The target is a bacterial protein of the flagellar FlbD family, or possibly one domain of it. The site combines an exposed, glutamate-rich strand, a helix bearing hydrophobic residues and arginines, and a largely acidic helix near the C-terminus.

Target sequence: MIKVTRLNGEGFYVNSDLIEFIEETPDTVLSLTTSKKIVVKEDVAEIIRRIIDFRRLIAQGPRREGGESGQEAEAGDLADH

The binder is a nanobody, which starts as: QVQLQESGGGLVQAGGSLRLSCAASGRIIFIESMGWFRQAPGKEREFVATINGLNDATYYTDSVKGRFTISRDNAKNTVYLQMNSLKPDDTAVYYCAAELIERRGSRVYLPVFYWGQGTQVTVSS

Co-folded model of the target and the binder:
């Protein structure tokens, strides 16, 4: 989930896994896999940064360093192909 | 559109070394992962090695651990596979694969998988 801002200033969370692509026209438009479109205030670069930051966070696993086993979390699942 | 181009394959004697390169070209914003697969004649394509662009974690199939090293150069969108102590069983076509975020015109696409065309590695006894 990443936080974004509607044009009216309302903040909300969007599941970034549902975003298929993002358009620059001149507004930033999130095009979801559900065919919904969401116009947001953030520019494309900021949205991508938030998506990458979130994905980095979950790639570390659900526990802190030295917690439960999970060091092989395989976040970049290329091995499944 | 993104393209992956492998290079560095060739013929080498057992015990020798090769370094494979895979360069990703196109309007790439972020490479989430890159890695290598291989396919020997009459066999299914198998995973070899991967590097995670999110946390730099590396993972190897058991048969290459200690002999192969994957690394990357983010500035060049390039991944490398250093293959040492090569064995005849390593003979295969080596394919690069990547999962990446790219721009196509006014659109930025969330990660999609790309495959290279492969490079032949032949290890003679």
């Amino acid at each position: 989930m990443i936080k974004v801002t509607r044009l009216n200033g309302e903040g909300f969370y969007v599941n970034s896994d549902l975003i298929e692509f993002i358009e620059e026209t001149p507004d930033t438009v999130l095009s979801l896999t559900t065919s919904k479109k969401i116009v947001v205030k953030e520019d494309v670069a900021e949205i991508i940064r938030r998506i990458i930051d979130f994905r980095r966070l979950i790639a570390q696993g659900p526990r802190r360093e030295g917690g439960e086993s999970g060091q092989e979390a395989e976040a970049g699942d290329l091995a499944d192909h | 559109q993104v393209q992956l181009q492998e290079s560095g394959g060739g013929l080498v004697q057992a015990g020798g070394s090769l370094r494979l390169s895979c360069a990703a070209s196109g309007r790439i914003i972020f490479i989430e992962s890159m890695g290598w697969f291989r396919q020997a004649p009459g066999k299914e394509r198998e995973f070899v090695a991967t590097i995670n662009g999110l946390n730099d974690a590396t993972y190897y199939t058991d048969s290459v651990k200690g002999r192969f090293t994957i690394s990357r150069d983010n500035a060049k969108n390039t991944v490398y596979l250093q293959m040492n102590s090569l064995k005849p069983d390593d003979t295969a076509v080596y394919y690069c694969a990547a999962e990446l975020i790219e721009r196509r015109g006014s659109r930025v696409y969330l990660p999609v998988f790309y495959w290279g065309q492969g490079t032949q590695v032949t290890v003679s006894s």

Every structure and outcome here is computed, with no binding measured. Residues are numbered sequentially along each chain, without an antibody numbering scheme. Each design mutates the parent sequence, meaning the best binder so far.

In the starting model, the binder's CDR3 loop pairs with the target strand from E20 to E24. CDR1 and CDR2 meet the helix around target R55, while framework aromatics cover target L78, A79 and H81.

Q: Compared with the starting sequence, does E99K improve predicted binding?

A: Yes, predicted binding improves greatly. Binder E99, in CDR3, has no stable contact, whereas lysine forms a salt bridge with target D77. Offering a positive charge to the acidic helix apparently outweighs sitting near target R55. Binder S33 also comes to rest against target E74. E99K joins the parent sequence.

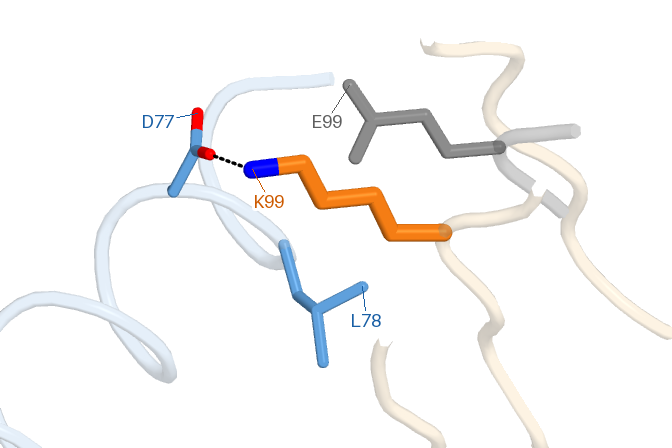
E99K beside target D77 and L78, with the old side chain gray, the new one orange and target residues blue. Dashes in these pictures mark polar contacts in a single prediction; the text goes by what most predictions agree on, which may be fewer bonds.

Q: Do L54G, Y59S and Y109F cost us any binding?

A: Yes, a large loss is predicted. In CDR2, glycine gives up the leucine's packing against target R55 and R56, and serine loses most of the tyrosine's contact with target E68, Q71 and E72. In CDR3, F109 still rests on target F21. The two shrunken side chains are the likeliest causes, though this design cannot separate the mutations.

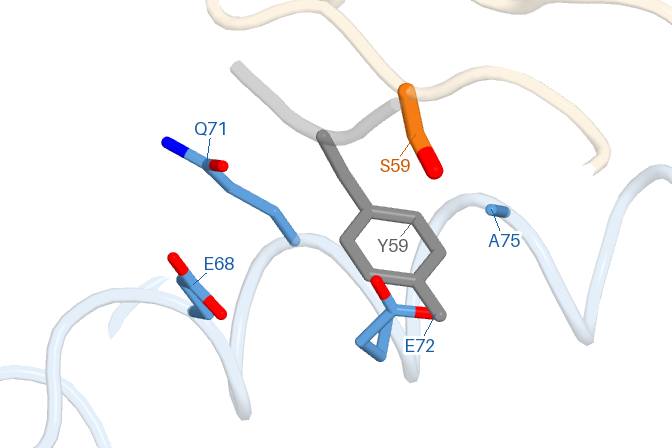
Y59S with target E68, Q71, E72 and A75.

Q: Is S33D affinity-enhancing, affinity-reducing or affinity-neutral?

A: Affinity-reducing, in the model. This CDR1 serine hydrogen-bonds to target E74. Aspartate touches target L78, but drops that bond and brings negative charge close to target E74 and D77, which probably repel it.

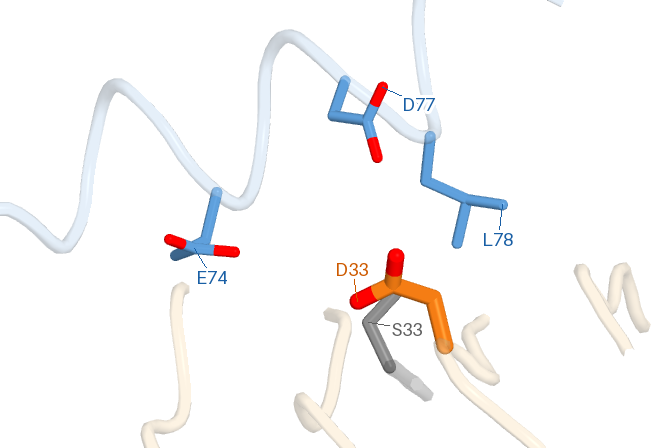
S33D with target E74, D77 and L78.

Q: Does the design with L54Q, Y109I and L110Y bind better than the parent sequence?

A: No, predicted binding declines sharply. In the parent, L54 lies against target R55 and R56, Y109 against target F21, and L110 against target I22 and I51. The mutant cannot be placed reliably, so there are no new contacts to show which mutation does the damage.

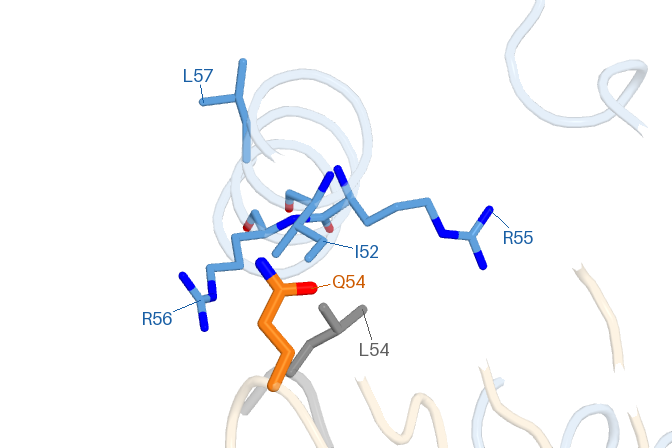
L54Q overlaid on the parent's pose, near target I52, R55 and R56.

Q: Is there a binding cost to K99M?

A: Yes, the model predicts a heavy one. Methionine has roughly lysine's reach but no charge, so the salt bridge to target D77 gives way to a glancing touch on target L78. This suggests that the charge is what makes binder K99 useful.

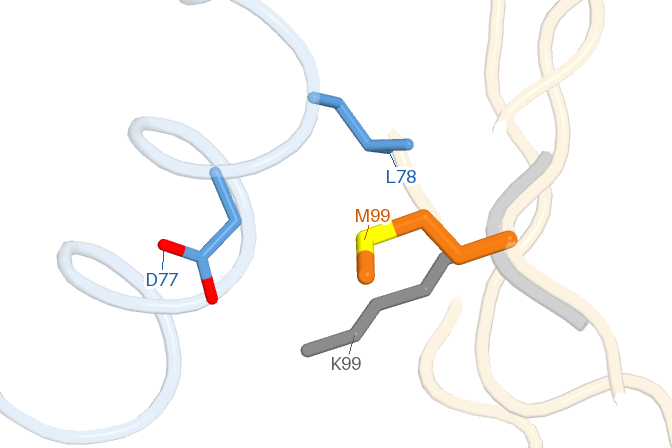
K99M with target D77 and L78.

Q: How should we categorise the effect of L110H on affinity?

A: Strongly affinity-reducing, by prediction. Binder L110 hydrogen-bonds backbone to backbone with target E20 and tucks its side chain against target I22 and I51. With histidine, the model finds no convincing arrangement. A polar ring is probably a poor match for that aliphatic patch.

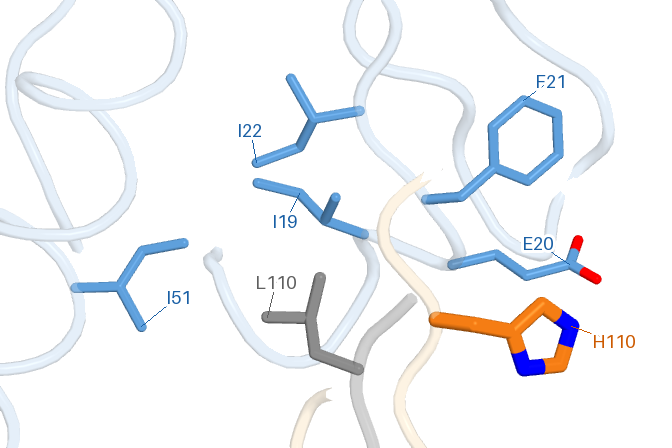
L110H overlaid on the parent's pose, among target I19, E20, F21, I22 and I51.

Q: Do E32L, S33D and S106R together improve on the parent sequence?

A: Yes, modelled binding improves. In CDR1, L32 only grazes target R55, while D33 hydrogen-bonds to target Q71 despite remaining near target E74. In CDR3, R106 makes a backbone hydrogen bond with target E24, where the parent's serine has only faint contact. Binder T50 also gains a bond to target Q71, and binder K99 a salt bridge to target E74.

S33D alone is unfavorable, so context matters. Perhaps removing the neighboring negative charge at binder position 32 makes aspartate acceptable, but no single mutation can take the credit. All three join the parent sequence.

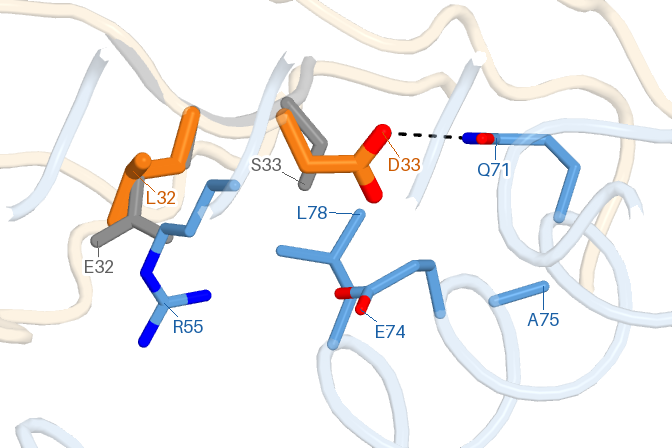
S33D and E32L with target R55, Q71, E74, A75 and L78.

Q: Does G35S cost us anything?

A: Yes, predicted binding is lost. Glycine and serine at this CDR1 position both just brush target L78, so the local contact explains little. Although some contacts appear elsewhere, binder D33 and T50 lose their hydrogen bonds to target Q71, suggesting that an added side chain disturbs the fit against the acidic helix.

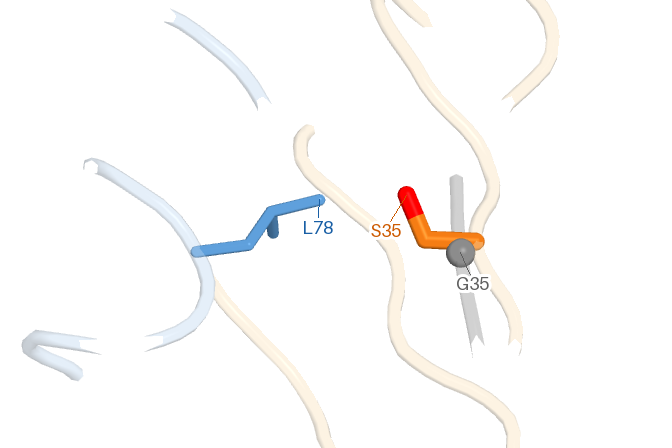
G35S beside target L78.

Q: Taken together, do L32F, R107P and Y109E enhance affinity, reduce it or leave it alone?

A: They greatly reduce predicted affinity, leaving no trustworthy pose. In the parent, L32 skims target R55, R107 forms a salt bridge with target E23, and both R107 and Y109 lean on target F21. Proline may distort the paired strand, and glutamate adds negative charge beside an acidic stretch, but neither effect is isolated.

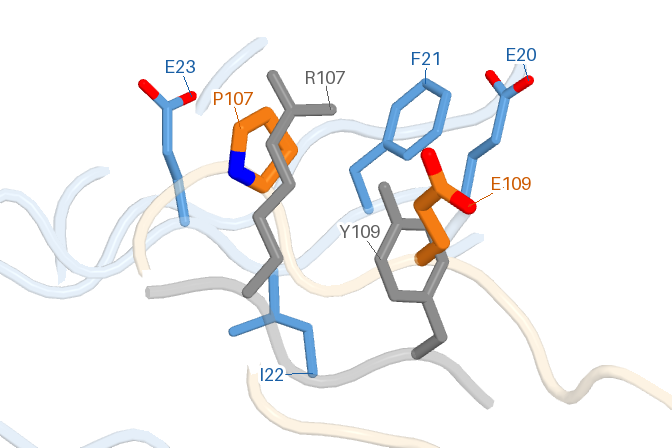
R107P and Y109E with target E20, F21, I22 and E23.

Q: Does Y59K bind better than the parent sequence?

A: No, computed binding declines. The CDR2 tyrosine lies across target E68, Q71 and E72 and hydrogen-bonds to E72. Lysine hardly reaches target A75, and the bonds from binder D33 and T50 to target Q71 disappear. Even beside glutamates, a broad ring with a hydroxyl seems more useful here than a positive charge.

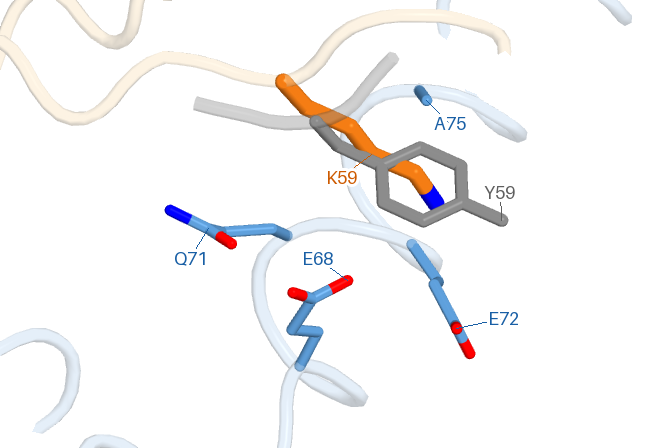
Y59K with target E68, Q71, E72 and A75.

Q: Do we give up any binding with F113H?

A: Yes, binding is predicted to weaken. This CDR3 phenylalanine contacts target D77, L78 and H81, of which histidine keeps only H81. Hydrogen bonds to target Q71 go too. The smaller, more polar ring probably covers this end of the helix less well.

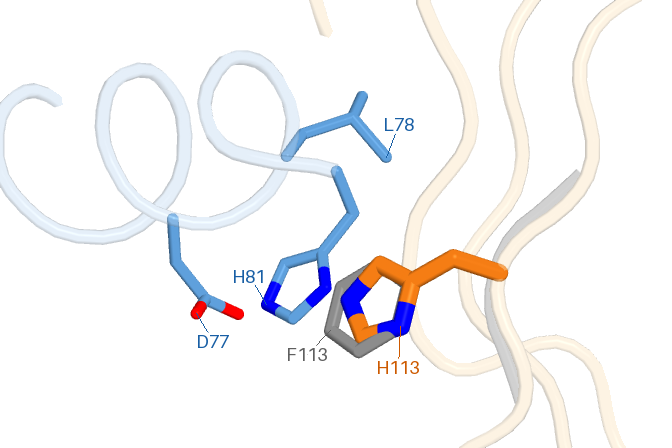
F113H with target D77, L78 and H81.

Q: Which category fits G35L, I51L and R107H: enhancing, reducing or neutral?

A: Reducing, with a large drop in predicted affinity. Binder L35 gains packing on target A75 and L78, while binder position 51, in CDR2, loses a marginal touch on target Q71. Binder H107 stays against target F21 and E23 but lacks arginine's salt bridge, and binder K99 loses its bridge to target D77. The lost charge pairs may outweigh the added packing.

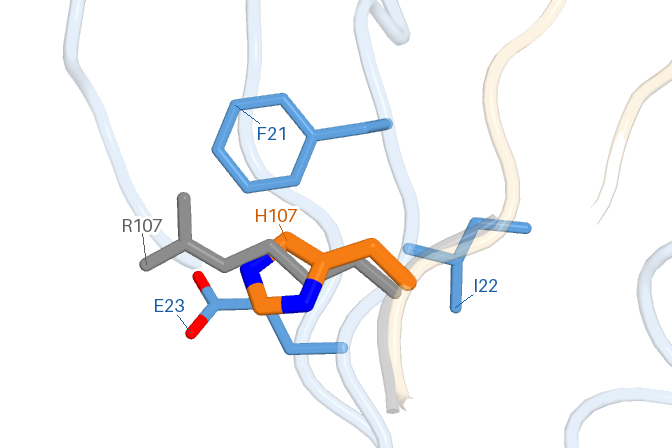
R107H with target F21, I22 and E23.

Q: Is binding improved by L32A?

A: No, predicted binding falls steeply. Binder L32 has only slight contact with target R55 and alanine has no steady contact, which hardly explains so large a drop. Binder D33, T50 and N52 all lose hydrogen bonds to target Q71, so leucine may act indirectly by holding the nearby loops in position.

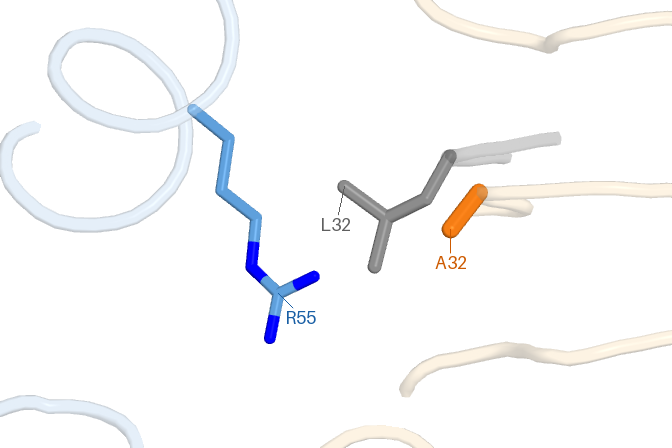
L32A beside target R55.

Q: Do L32Y, R106G and L110F come at a cost in binding?

A: Yes, at a large predicted cost. Binder Y32 presses on target R55, and binder F110 adds target I19 to the leucine's packing partners. However, binder positions 106 and 110 lose their backbone hydrogen bonds to target E24 and E20, and binder R103 loses its salt bridge to target E24. The extra bulk seemingly cannot make up for strand pairing that frays at both ends.

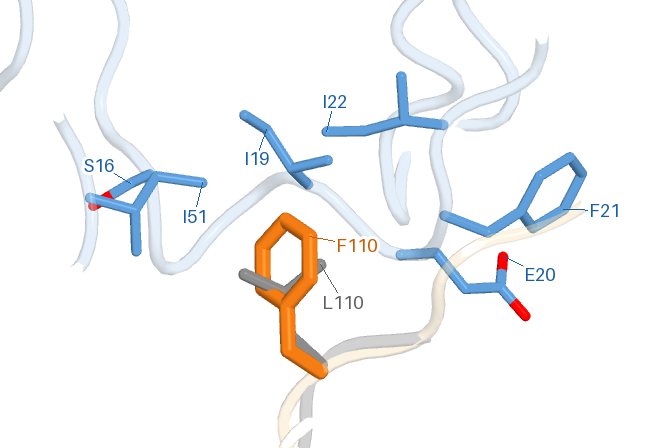
L110F with target I19, E20, F21, I22 and I51.

Q: How would we classify the effect of K99Y on affinity?

A: As strongly affinity-reducing in the model. Tyrosine trades the salt bridges to target E74 and D77 for a faint contact with target R55. Like methionine, it offers no positive charge to the acidic helix, which likely accounts for the loss.

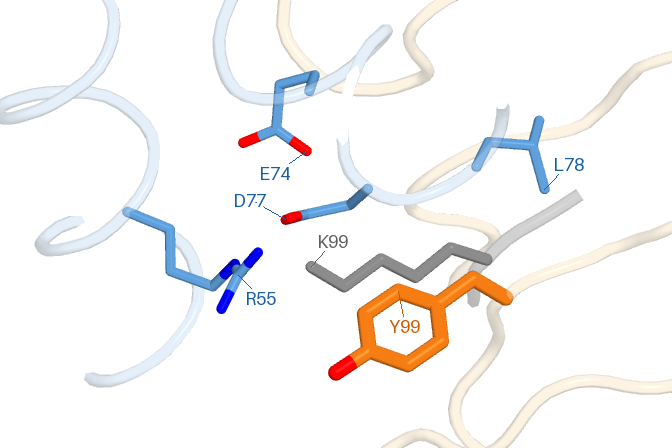
K99Y with target R55, E74, D77 and L78.

Q: Against the parent sequence, do D33T, K99E and F113D improve binding?

A: No, expected binding is far weaker. Binder T33 touches target L78 but lacks the hydrogen bond to target Q71. Binder E99 and D113 hold no lasting contacts, forfeiting the lysine's salt bridges and the phenylalanine's packing. Two new carboxylates facing an acidic helix plausibly make matters worse.

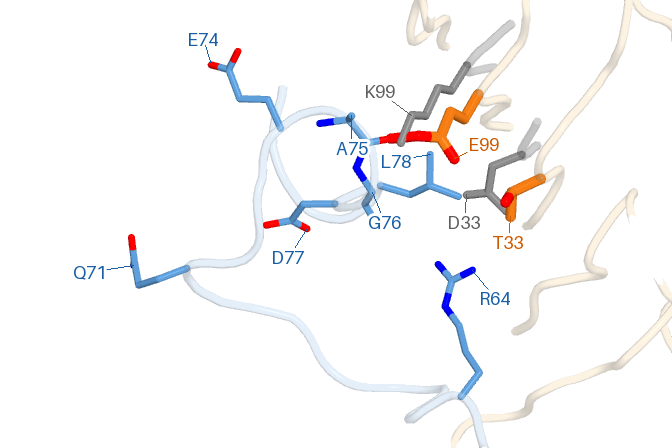
D33T and K99E with target Q71, E74, D77 and L78.

Q: Does L32D cost any binding?

A: Yes, a great deal by prediction. Aspartate forms a salt bridge with target R55, which leucine scarcely contacts. Yet binder D33 and T50 lose their bonds to target Q71, as they do with L32A, and binder F47 leaves target A75. A new salt bridge apparently counts for less than the surrounding fit.

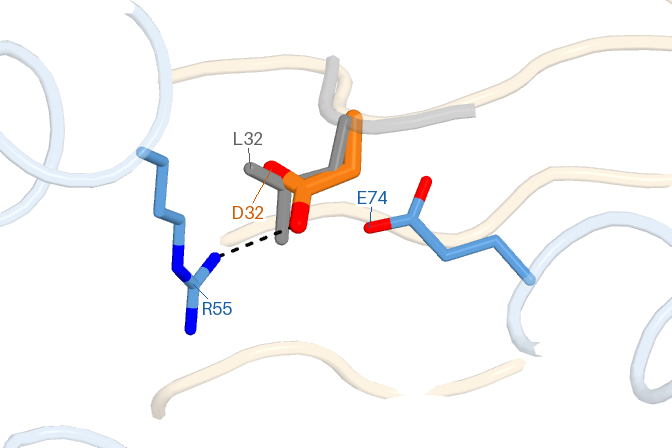
L32D with target R55 and E74.

Q: Is R107W affinity-enhancing, affinity-reducing or affinity-neutral?

A: It is predicted to be severely affinity-reducing. Binder R107 lies along target F21 and pairs its charge with target E23. With tryptophan, the model cannot settle on a dependable complex. The bulky, neutral ring cannot make that salt bridge and may also crowd the strand.

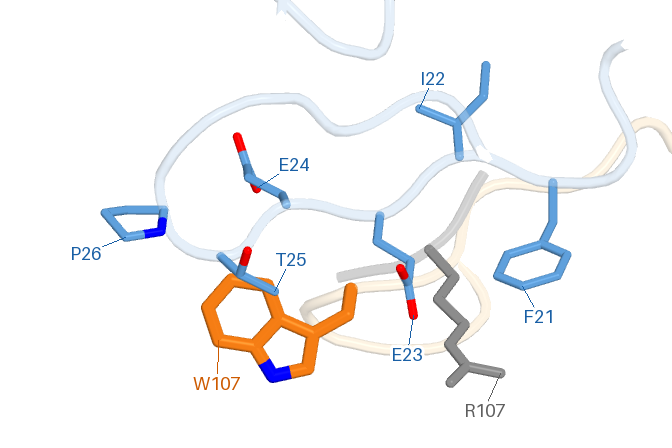
R107W with target F21, I22, E23 and E24.

The best design overall carries E32L, S33D, E99K and S106R. It is predicted to bind far better than the start, with a confidently modelled interface.

Final sequence: QVQLQESGGGLVQAGGSLRLSCAASGRIIFILDMGWFRQAPGKEREFVATINGLNDATYYTDSVKGRFTISRDNAKNTVYLQMNSLKPDDTAVYYCAAKLIERRGRRVYLPVFYWGQGTQVTVSS

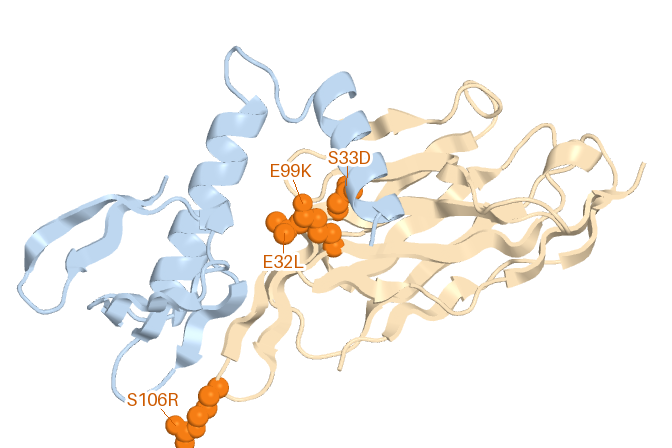
The final complex, with the target pale blue, the binder pale orange and the side chains that differ from the start as orange spheres.

Along the target's exposed strand, the predictions favor a CDR3 that pairs backbone to backbone through binder positions 106, 108 and 110. They prefer arginine at 107, against target F21 and E23, and leucine at 110, against target I22 and I51. Every design that replaces either one fares much worse.

Along the acidic helix, the clearest preference is for a positive charge at binder position 99, where lysine reaches target E74 and D77. The binder's aromatic Y59 and F113 cover opposite ends of that helix, while its polar D33, T50 and N52 hydrogen-bond to target Q71. Aspartate at 33 is favored only in the company of binder L32 and R106. Near target R55, the models favor leucine at binder position 32 and, on the weaker evidence of combined mutations, at 54.

On the binder, the predictions argue against neutral or acidic residues at 99, histidine at 110 or 113, losing the ring at 59, alanine or aspartate at 32, and enlarging G35. A new contact seems to be a poor trade when it comes with broken strand pairing or lost hydrogen bonds to target Q71.